Substitutions in a minibinder against a Micromonospora DUF3558 protein

The target was a DUF3558 domain-containing protein from Micromonospora. The modelled site comprised a largely hydrophobic helix near its N-terminus, two strand segments, and nearby loops and a helical turn.

Target sequence: MTGSQRLTRLLAVIAGALCGLTACTGEPDPPRAPTTPAPSASTAASPTWPPPRPTIRTSEEACGGSTFNPRAVRPYNPDGPAYAGAPIHLTALFVMHPYASRELESELPGEWQPQWQPGMYPEQHTQLVACEYFDDEYPSKKVETCTYTTSTGGKKTAELRSARFIYRIFEARTGKQVGRFTLLGRVNSCPAIAYGAAGGVYYQLVLTEELTAKLRPLVMARRPG

Starting binder, 63 residues: RRFFFSPEEFEEFLKEAIREFLENGDFETAREVIERKKAIEENPDDEEIRYFIEELAKKLLLQ

Structure prediction before any mutation:
């Protein structure tokens, strides 16, 4: 079987899966969020002339790790803007658990997200860092058995389980926590595609509209200067 | 319907997707797929790979 025939067969199978998934939830187009890019190749920070580049921390450092440790939190951008003044307070969202793709960290409204611009990286004008953690203490329970067809006609299964997520919101400049809330996962369908050596556990993810509603008071607040 | 991809099926899917984009003259997408494949190989994550499969299938169906 040629590579072209194999691709056509795989696309037909995947098209069926994606159509079913689209009918259930409406696919979020992943926004063109700035992922936190690794800094481009630059000269190592020098304390002399010219001025050193701002120190940008990783998401793990900004969020205090996947198992939250408040002593490990570092300011995301100590040279950046304060969480002050008029809205909109630009916000980066980081996922601190393995149960969602890190490439989907940009579920926030586009106007809340720092944007790449010539001469300015998104990190340089981010005011808020929102960190999403998996709540290990939530009594997760099975919602559904997910059944998957393999390319050889066999079956693999996984579980969809309930979940709760913790959000901590930090000022990007200082690492000071300025907000905290929890949300239950409410996505109520198994993923259309499974990957790996065996089916595993999937968790119900948070609805973007509920996350946005919880963040809005922080993002849209007028802050004292 | 729901479908399972093995690591071998993912590798074949990537090769075929890259070939298709190149044959259609979409060299920028082909380059992006190659770069993302390299990033994934350096730090594999099953959820990232799963999302990548869904994203690629959507792009291929729309061209």
């Amino acid at each position: 079987m040629t590579g072209s025939q194999r691709l056509t067969r795989l696309l037909a199978v995947i098209a069926g899966a994606l159509c079913g998934l689209t009918a259930c939830t409406g696919e979020p187009d992943p926004p063109r969020a700035p992922t936190t890019p690794a800094p481009s190749a630059s000269t190592a920070a020098s304390p002399t002339w010219p001025p050193p580049r701002p120190t940008i921390r990783t998401s793990e450092e900004a969020c205090g790790g996947s198992t939250f440790n408040p002593r490990a939190v570092r300011p995301y951008n100590p040279d950046g803007p304060a969480y002050a003044g008029a809205p909109i307070h630009l916000t980066a969202l980081f996922v601190m658990h393995p149960y969602a793709s890190r490439e989907l960290e940009s579920e926030l409204p586009g106007e809340w997200q720092p944007q790449w611009q010539p001469g300015m990286y998104p990190e340089q004008h981010t005011q808020l860092v929102a960190c999403e953690y998996f709540d290990d203490e939530y009594p997760s329970k099975k919602v559904e058995t997910c059944t998957y067809t393999t390319s050889t006609g066999g079956k693999k299964t996984a579980e969809l389980r309930s979940a709760r997520f913790i959000y901590r919101i930090f000022e990007a400049r200082t690492g000071k926590q300025v907000g905290r809330f929890t949300l239950l996962g409410r996505v109520n369908s198994c993923p259309a595609i499974a990957y790996g050596a065996a089916g595993g556990v999937y968790y119900q993810l948070v609805l973007t509209e509920e996350l946005t509603a919880k963040l809005r008071p922080l993002v849209m607040a007028r802050r004292p200067g | 319907r729901r479908f399972f991809f093995s690591p071998e099926e993912f590798e074949e899917f990537l090769k075929e997707a890259i070939r298709e984009f190149l044959e259609n003259g979409d060299f920028e997408t082909a380059r992006e797929v190659i770069e993302r494949k390299k990033a994934i190989e350096e730090n594999p994550d099953d959820e990232e790979i799963r999302y990548f499969i869904e994203e690629l299938a959507k792009k291929l169906l729309l061209q």

All structures were generated by computer, and every effect on binding was predicted from them rather than measured. Each step was made on the running best and compared with it.

Step 1 changed F to I at position 3. In the binder's strand, F3 lay against target V13, A17 and T149 and made backbone hydrogen bonds with target A192 and A194. The substitution was predicted to weaken binding greatly and was dropped. The variant could not be placed reliably on the target. Isoleucine generally suits strands, so the missing aromatic bulk may have been the problem.

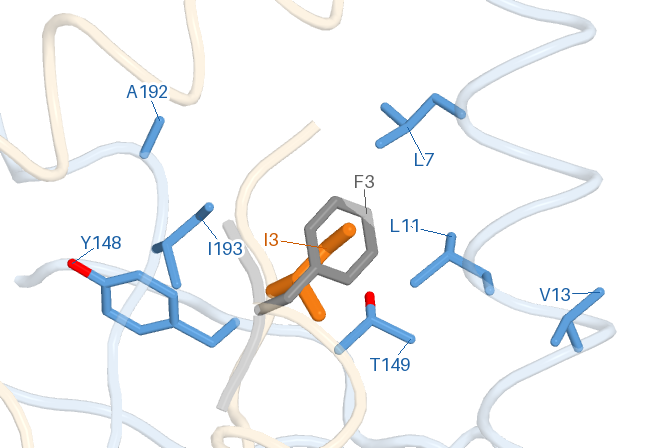
F to I at position 3, with the old side chain gray, the new one orange, and target residues including V13, T149 and A192 blue. In every panel, a dashed line is a polar contact in that particular model; the text counts only contacts that most of the models share.

Step 2 combined R to P at position 2 with E to Q at position 16. R2 formed a salt bridge with target E144, lay against Y148, C190 and A192, and paired with the T149 backbone, while binder E16 touched target G3 and L7. The pair underperformed in silico and was not kept. P2 retained only the Y148 and T149 contacts, and Q16 had no stable partner. The lost salt bridge was a plausible cause, although neither substitution was tested alone.

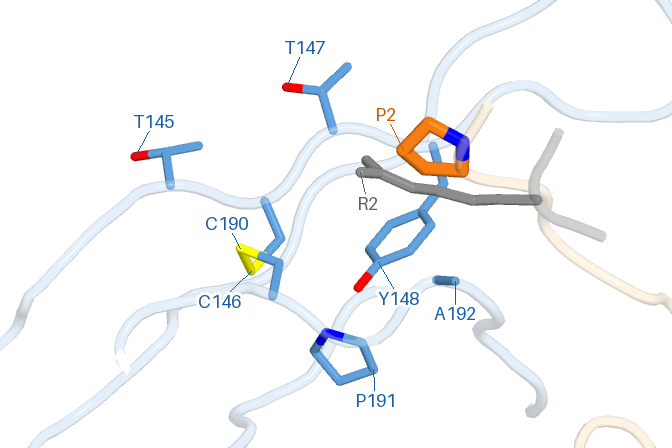
R to P at position 2, with target Y148, C190 and A192.

Step 3 changed R to Q at position 1, N to R at position 24 and L to G at position 61. R1 grazed target G16, A17 and A192, N24 made no lasting contact, and L61 rested on target A15. The predicted effect was positive, and this variant became the running best. None of the new residues engaged the target appreciably, but the binder shifted, and its L62 replaced its L60 against target L11. Glycine may have let the tail settle differently, though the gain could not be assigned to one substitution.

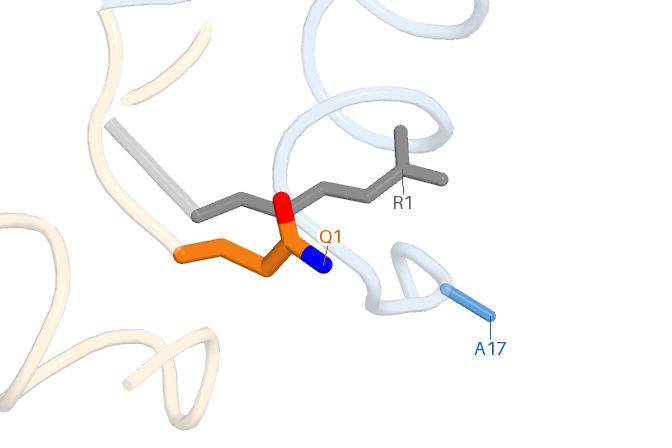
R to Q at position 1, with target A17.

Step 4 introduced F to W at position 4 and L to Y at position 62. F4 paired with the backbone of target T149 and contacted T150, K156, A194 and G196, while binder L62 leaned on target L11. The variant performed about equally in silico and was not adopted. W4 kept the backbone bond and sat against target Y148, K156 and A194, whereas Y62 only brushed target L11 and I14. The larger ring appeared to fit, although opposing effects could have cancelled.

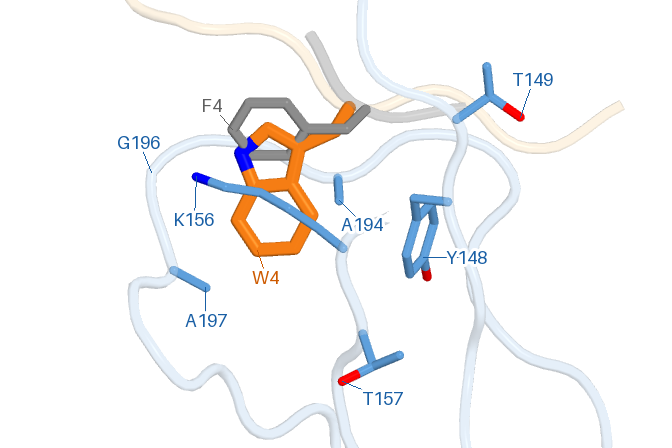
F to W at position 4, with target Y148, K156 and A194.

Step 5 changed I to E at position 49, where the binder's third helix rested on target Y195. The result was far inferior by the score, so I49 stayed. E49 scarcely reached the tyrosine, and in the shifted complex binder P7 and D46 also left it, while binder I40 and P44 moved in. A charged carboxylate was probably a poor replacement for a hydrophobic side chain against this ring.

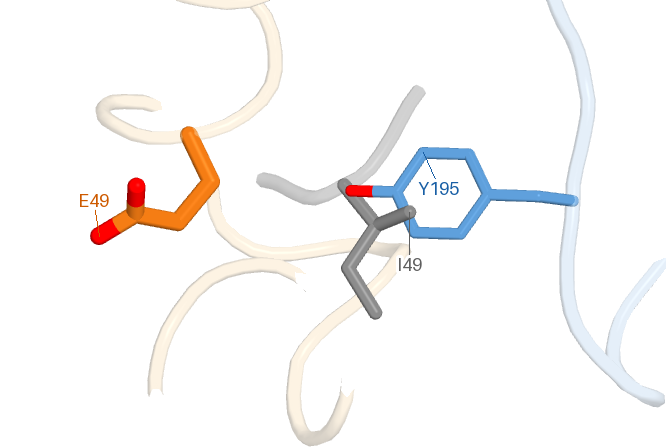
I to E at position 49, with target Y195 and the old binder overlaid on the new pose.

Step 6 changed R to E at position 24, a site in the first helix with no persistent target contact. The predicted effect was neutral, and R24 remained. E24 likewise found no partner, although a shift brought binder I53 against target Y195. Tolerance of the opposite charge suggested that the positive charge added here in step 3 mattered little.

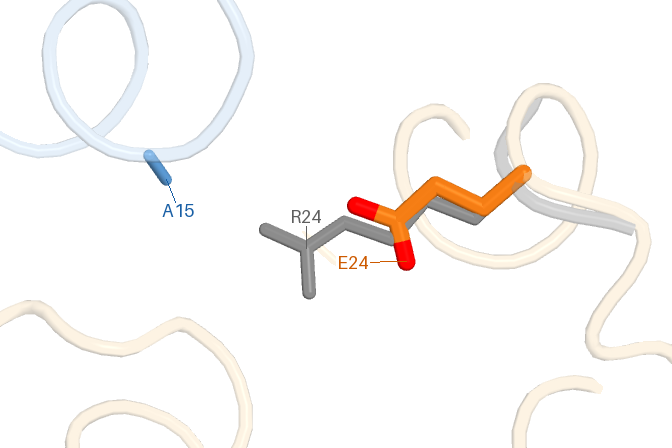
R to E at position 24, overlaid in the new pose, with target A15.

Step 7 combined P to E at position 7, E to K at position 47 and Y to K at position 51. P7 had contacted target Y195, E47 target Y99 and A100, and Y51 target S101. The set was predicted to weaken binding severely and was discarded. No dependable bound arrangement emerged. Removing two rings and reversing a charge may have disturbed several patches at once, but their effects could not be separated.

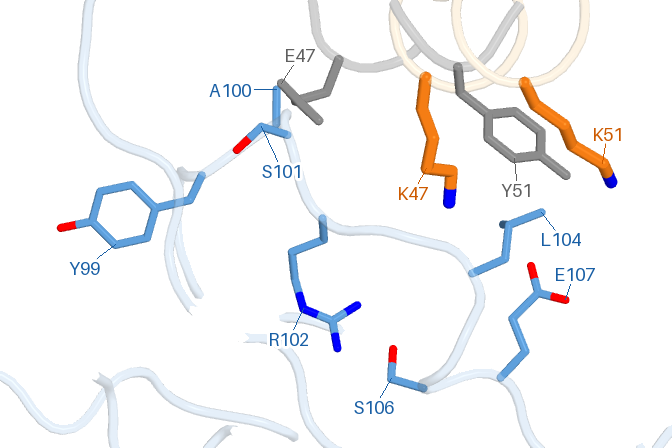
E to K at position 47 and Y to K at position 51, with target Y99, A100, S101 and R102.

Step 8 changed only E to F at position 47, beside target loop residues Y99 and A100. It underperformed by a wide margin in silico, and E47 was retained. F47 reached a different patch, target H97, F134, F165 and Y203. As the binder moved, its R2, F3 and P7 lost contact with target A192, T149 and Y195, respectively. The new aromatic contacts seemingly came at the expense of the fit elsewhere.

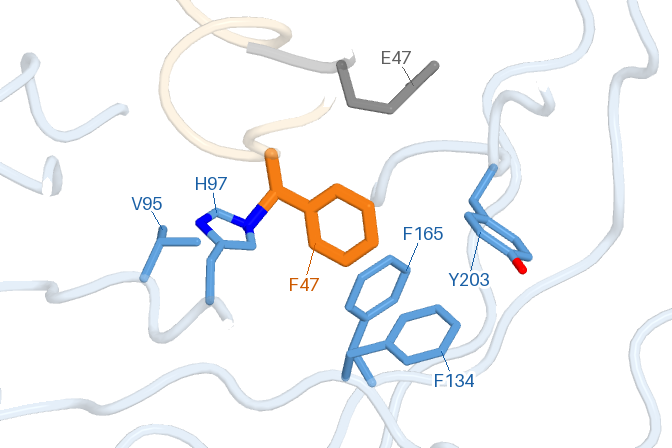
E to F at position 47, overlaid in the new pose, with target H97, F134, F165 and Y203.

Step 9 changed Q to R at position 1, E to Y at position 16 and E to M at position 47. Q1 skimmed target A192, E16 touched target L7, and E47 lay against target Y99 and A100. The predicted effect was strongly negative, and none was kept. The complex was too uncertain for contacts to be read. Like the lysine and phenylalanine variants, this one lacked glutamate at position 47, hinting at a preference for it, though the other substitutions may have contributed.

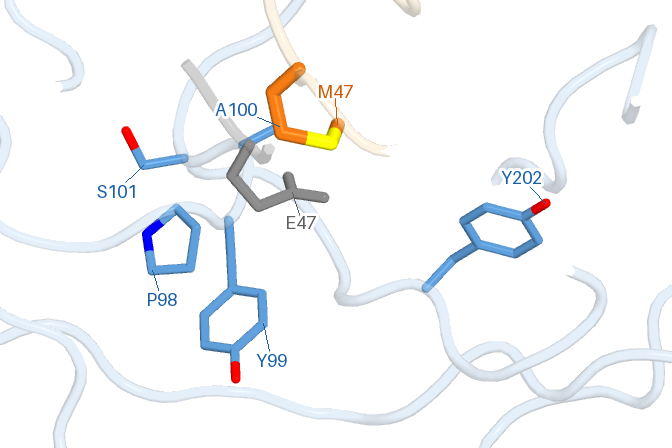
E to M at position 47, with target Y99, A100 and S101.

Step 10 changed R to H at position 19, in the first helix, where the arginine had no regular partner on the target. Predicted binding was essentially unchanged, and R19 stayed. The binder shifted, but H19 also made no lasting contact, consistent with a position outside the interface.

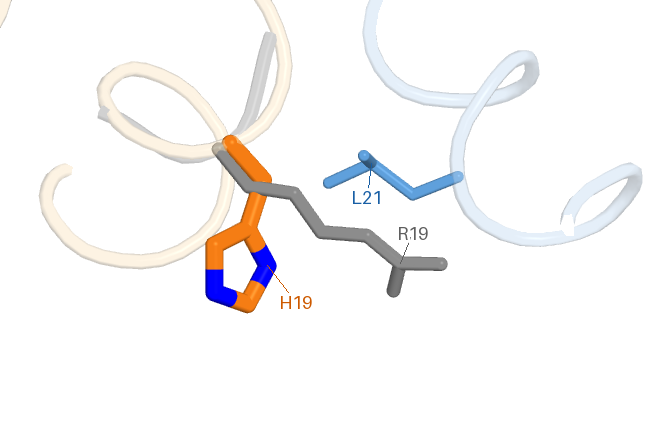
R to H at position 19, overlaid in the new pose, with target L21.

Step 11 joined L to D at position 22, D to L at position 45 and R to Q at position 50. L22 had no stable target contact, D45 grazed target P98 and R102, and R50 stretched across target P191, I193, A194, Y195 and Y202. The variant was far inferior by the score and was set aside. Q50 touched only Y202 and hydrogen-bonded to the I193 backbone, L45 brushed target Y99, and D22 remained unengaged. Losing arginine's long packing surface was one plausible cause, and disturbance of the binder's fold by D22 was another.

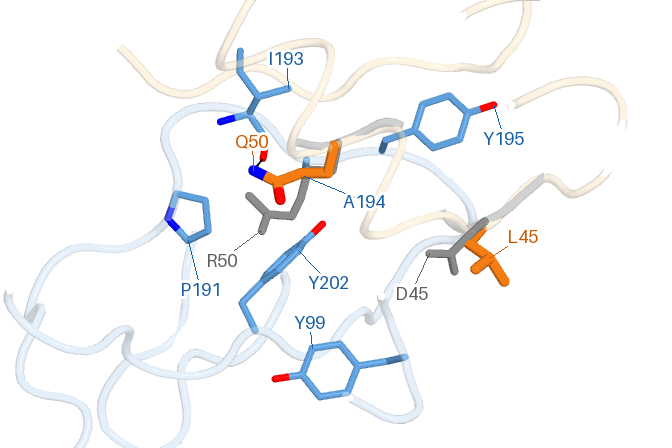
R to Q at position 50 and D to L at position 45, overlaid in the new pose, with target Y99, I193 and Y202.

Step 12 changed Q to I at position 63, the binder's C-terminus, which lightly touched target I14, A192 and I193. The substitution was predicted to strengthen binding and entered the running best. I63 settled on target I193. With the accompanying shift, binder E20 formed a salt bridge with target R6, R50 bonded to the target I193 backbone, and I53 met target Y195, although F3 left target T149. A branched hydrocarbon probably suited this nonpolar patch better than an amide.

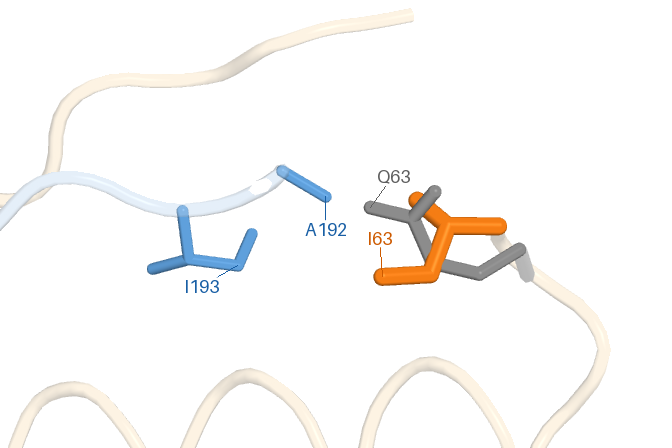
Q to I at position 63, overlaid in the new pose, with target A192 and I193.

Step 13 changed E to D at both positions 9 and 20 in the first helix. E9 touched target L18 and hydrogen-bonded to S151, while binder E20 held the salt bridge with target R6. The pair outperformed the running best in silico and was carried forward. D9 kept the hydrogen bond but lost L18, and D20 hardly reached R6. These contacts did not explain the gain.

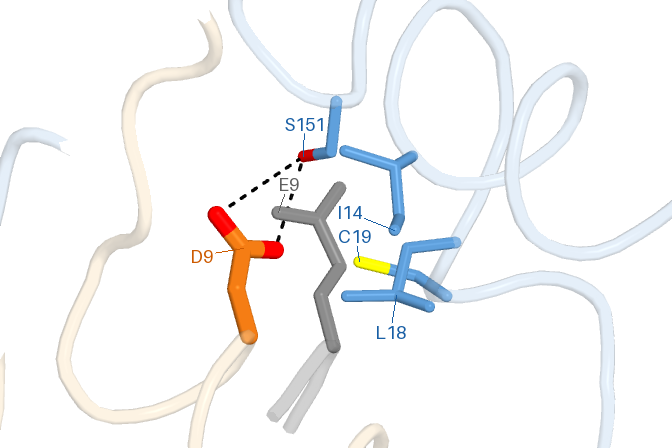
E to D at position 9, with target L18 and S151.

Step 14 paired S to R at position 6 with D to A at position 46. S6, just after the binder's strand, skimmed target Y195, and D46 rested against it. The predicted effect was large and negative, so both were dropped. A46 still touched Y195, and the new arginine only grazed it and target S151. However, the binder moved, separating its F5 from target I14 and its E47 from target Y99, and breaking the hydrogen bond between its E48 and target S101. Either added bulk or a more positive charge might have caused the displacement.

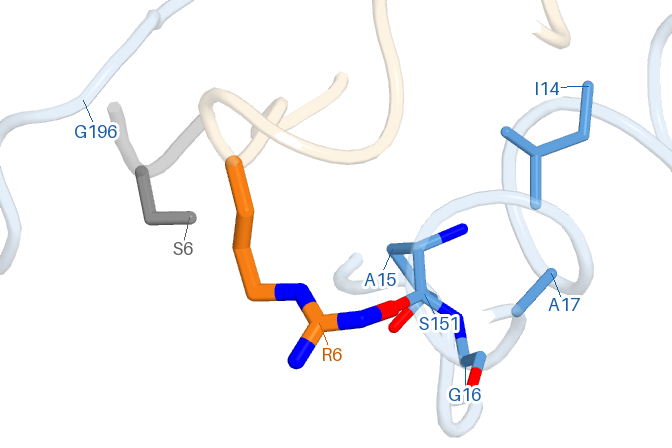
S to R at position 6, with target I14, S151 and G196.

Step 15 changed S to F at position 6 and E to F at position 54. S6 sat at the fringe of target Y195, and E54 lay on target I193. The variant fell far below the running best in silico and was not kept. It yielded no trustworthy placement on the target. Together with step 14, this hinted at limited room at position 6, but F54 could equally have been responsible.

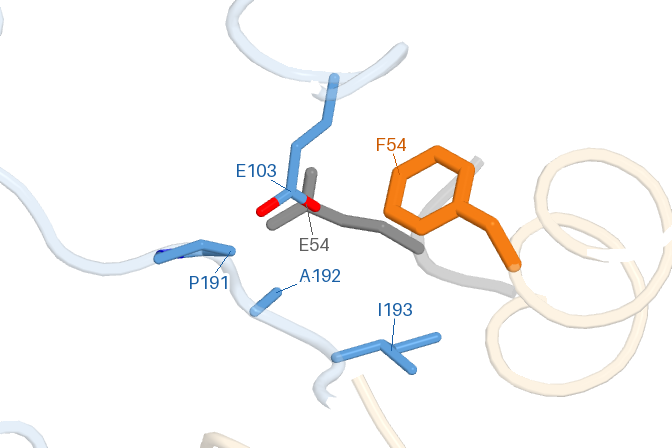
E to F at position 54, with target E103, P191 and I193.

Step 16 changed R to T at position 31, a site in the second helix without sustained target contact. The two designs were about level by the score, and R31 stayed. T31 did not engage the target either, which probably explained the indifference.

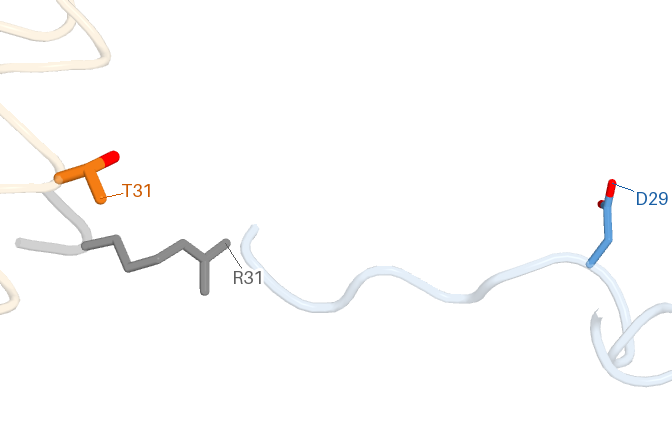
R to T at position 31, with target D29.

The best design overall came from step 13 and carried Q1, D9, D20, R24, G61 and I63. It far outperformed the starting design in silico, and its interface was predicted with confidence.

Final sequence: QRFFFSPEDFEEFLKEAIRDFLERGDFETAREVIERKKAIEENPDDEEIRYFIEELAKKLGLI

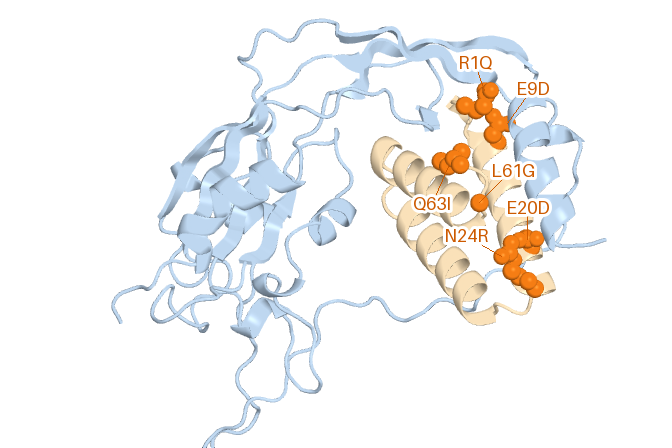
The whole final complex, with the target pale blue, the binder pale orange, and side chains that differ from the start as orange spheres.

The predictions favored a binder strand at positions 2 to 5 paired with the backbones of target T149, A192 and A194. On this strand, the favored design had arginine at 2 facing target E144, phenylalanines at 3 and 5 against target I14 and I193, and an aromatic ring at 4. Target I193 and Y195 were best covered by nonpolar surface, supplied by binder P7, I49, I53, I63 and the long side chain of R50. Acidic binder residues lined the margins, with D9 at target S151, E23 at target R6, D45 and E48 at target R102, and E47 on target Y99 and A100.

Binder positions 19, 24 and 31 tolerated the replacements tried. The predictions argued most directly against isoleucine at 3, phenylalanine at 47 and glutamate at 49. Less certainly, because these substitutions came in groups, they also disfavored removing R2 or R50, replacing E47 with lysine or methionine, and placing a bulky side chain at position 6.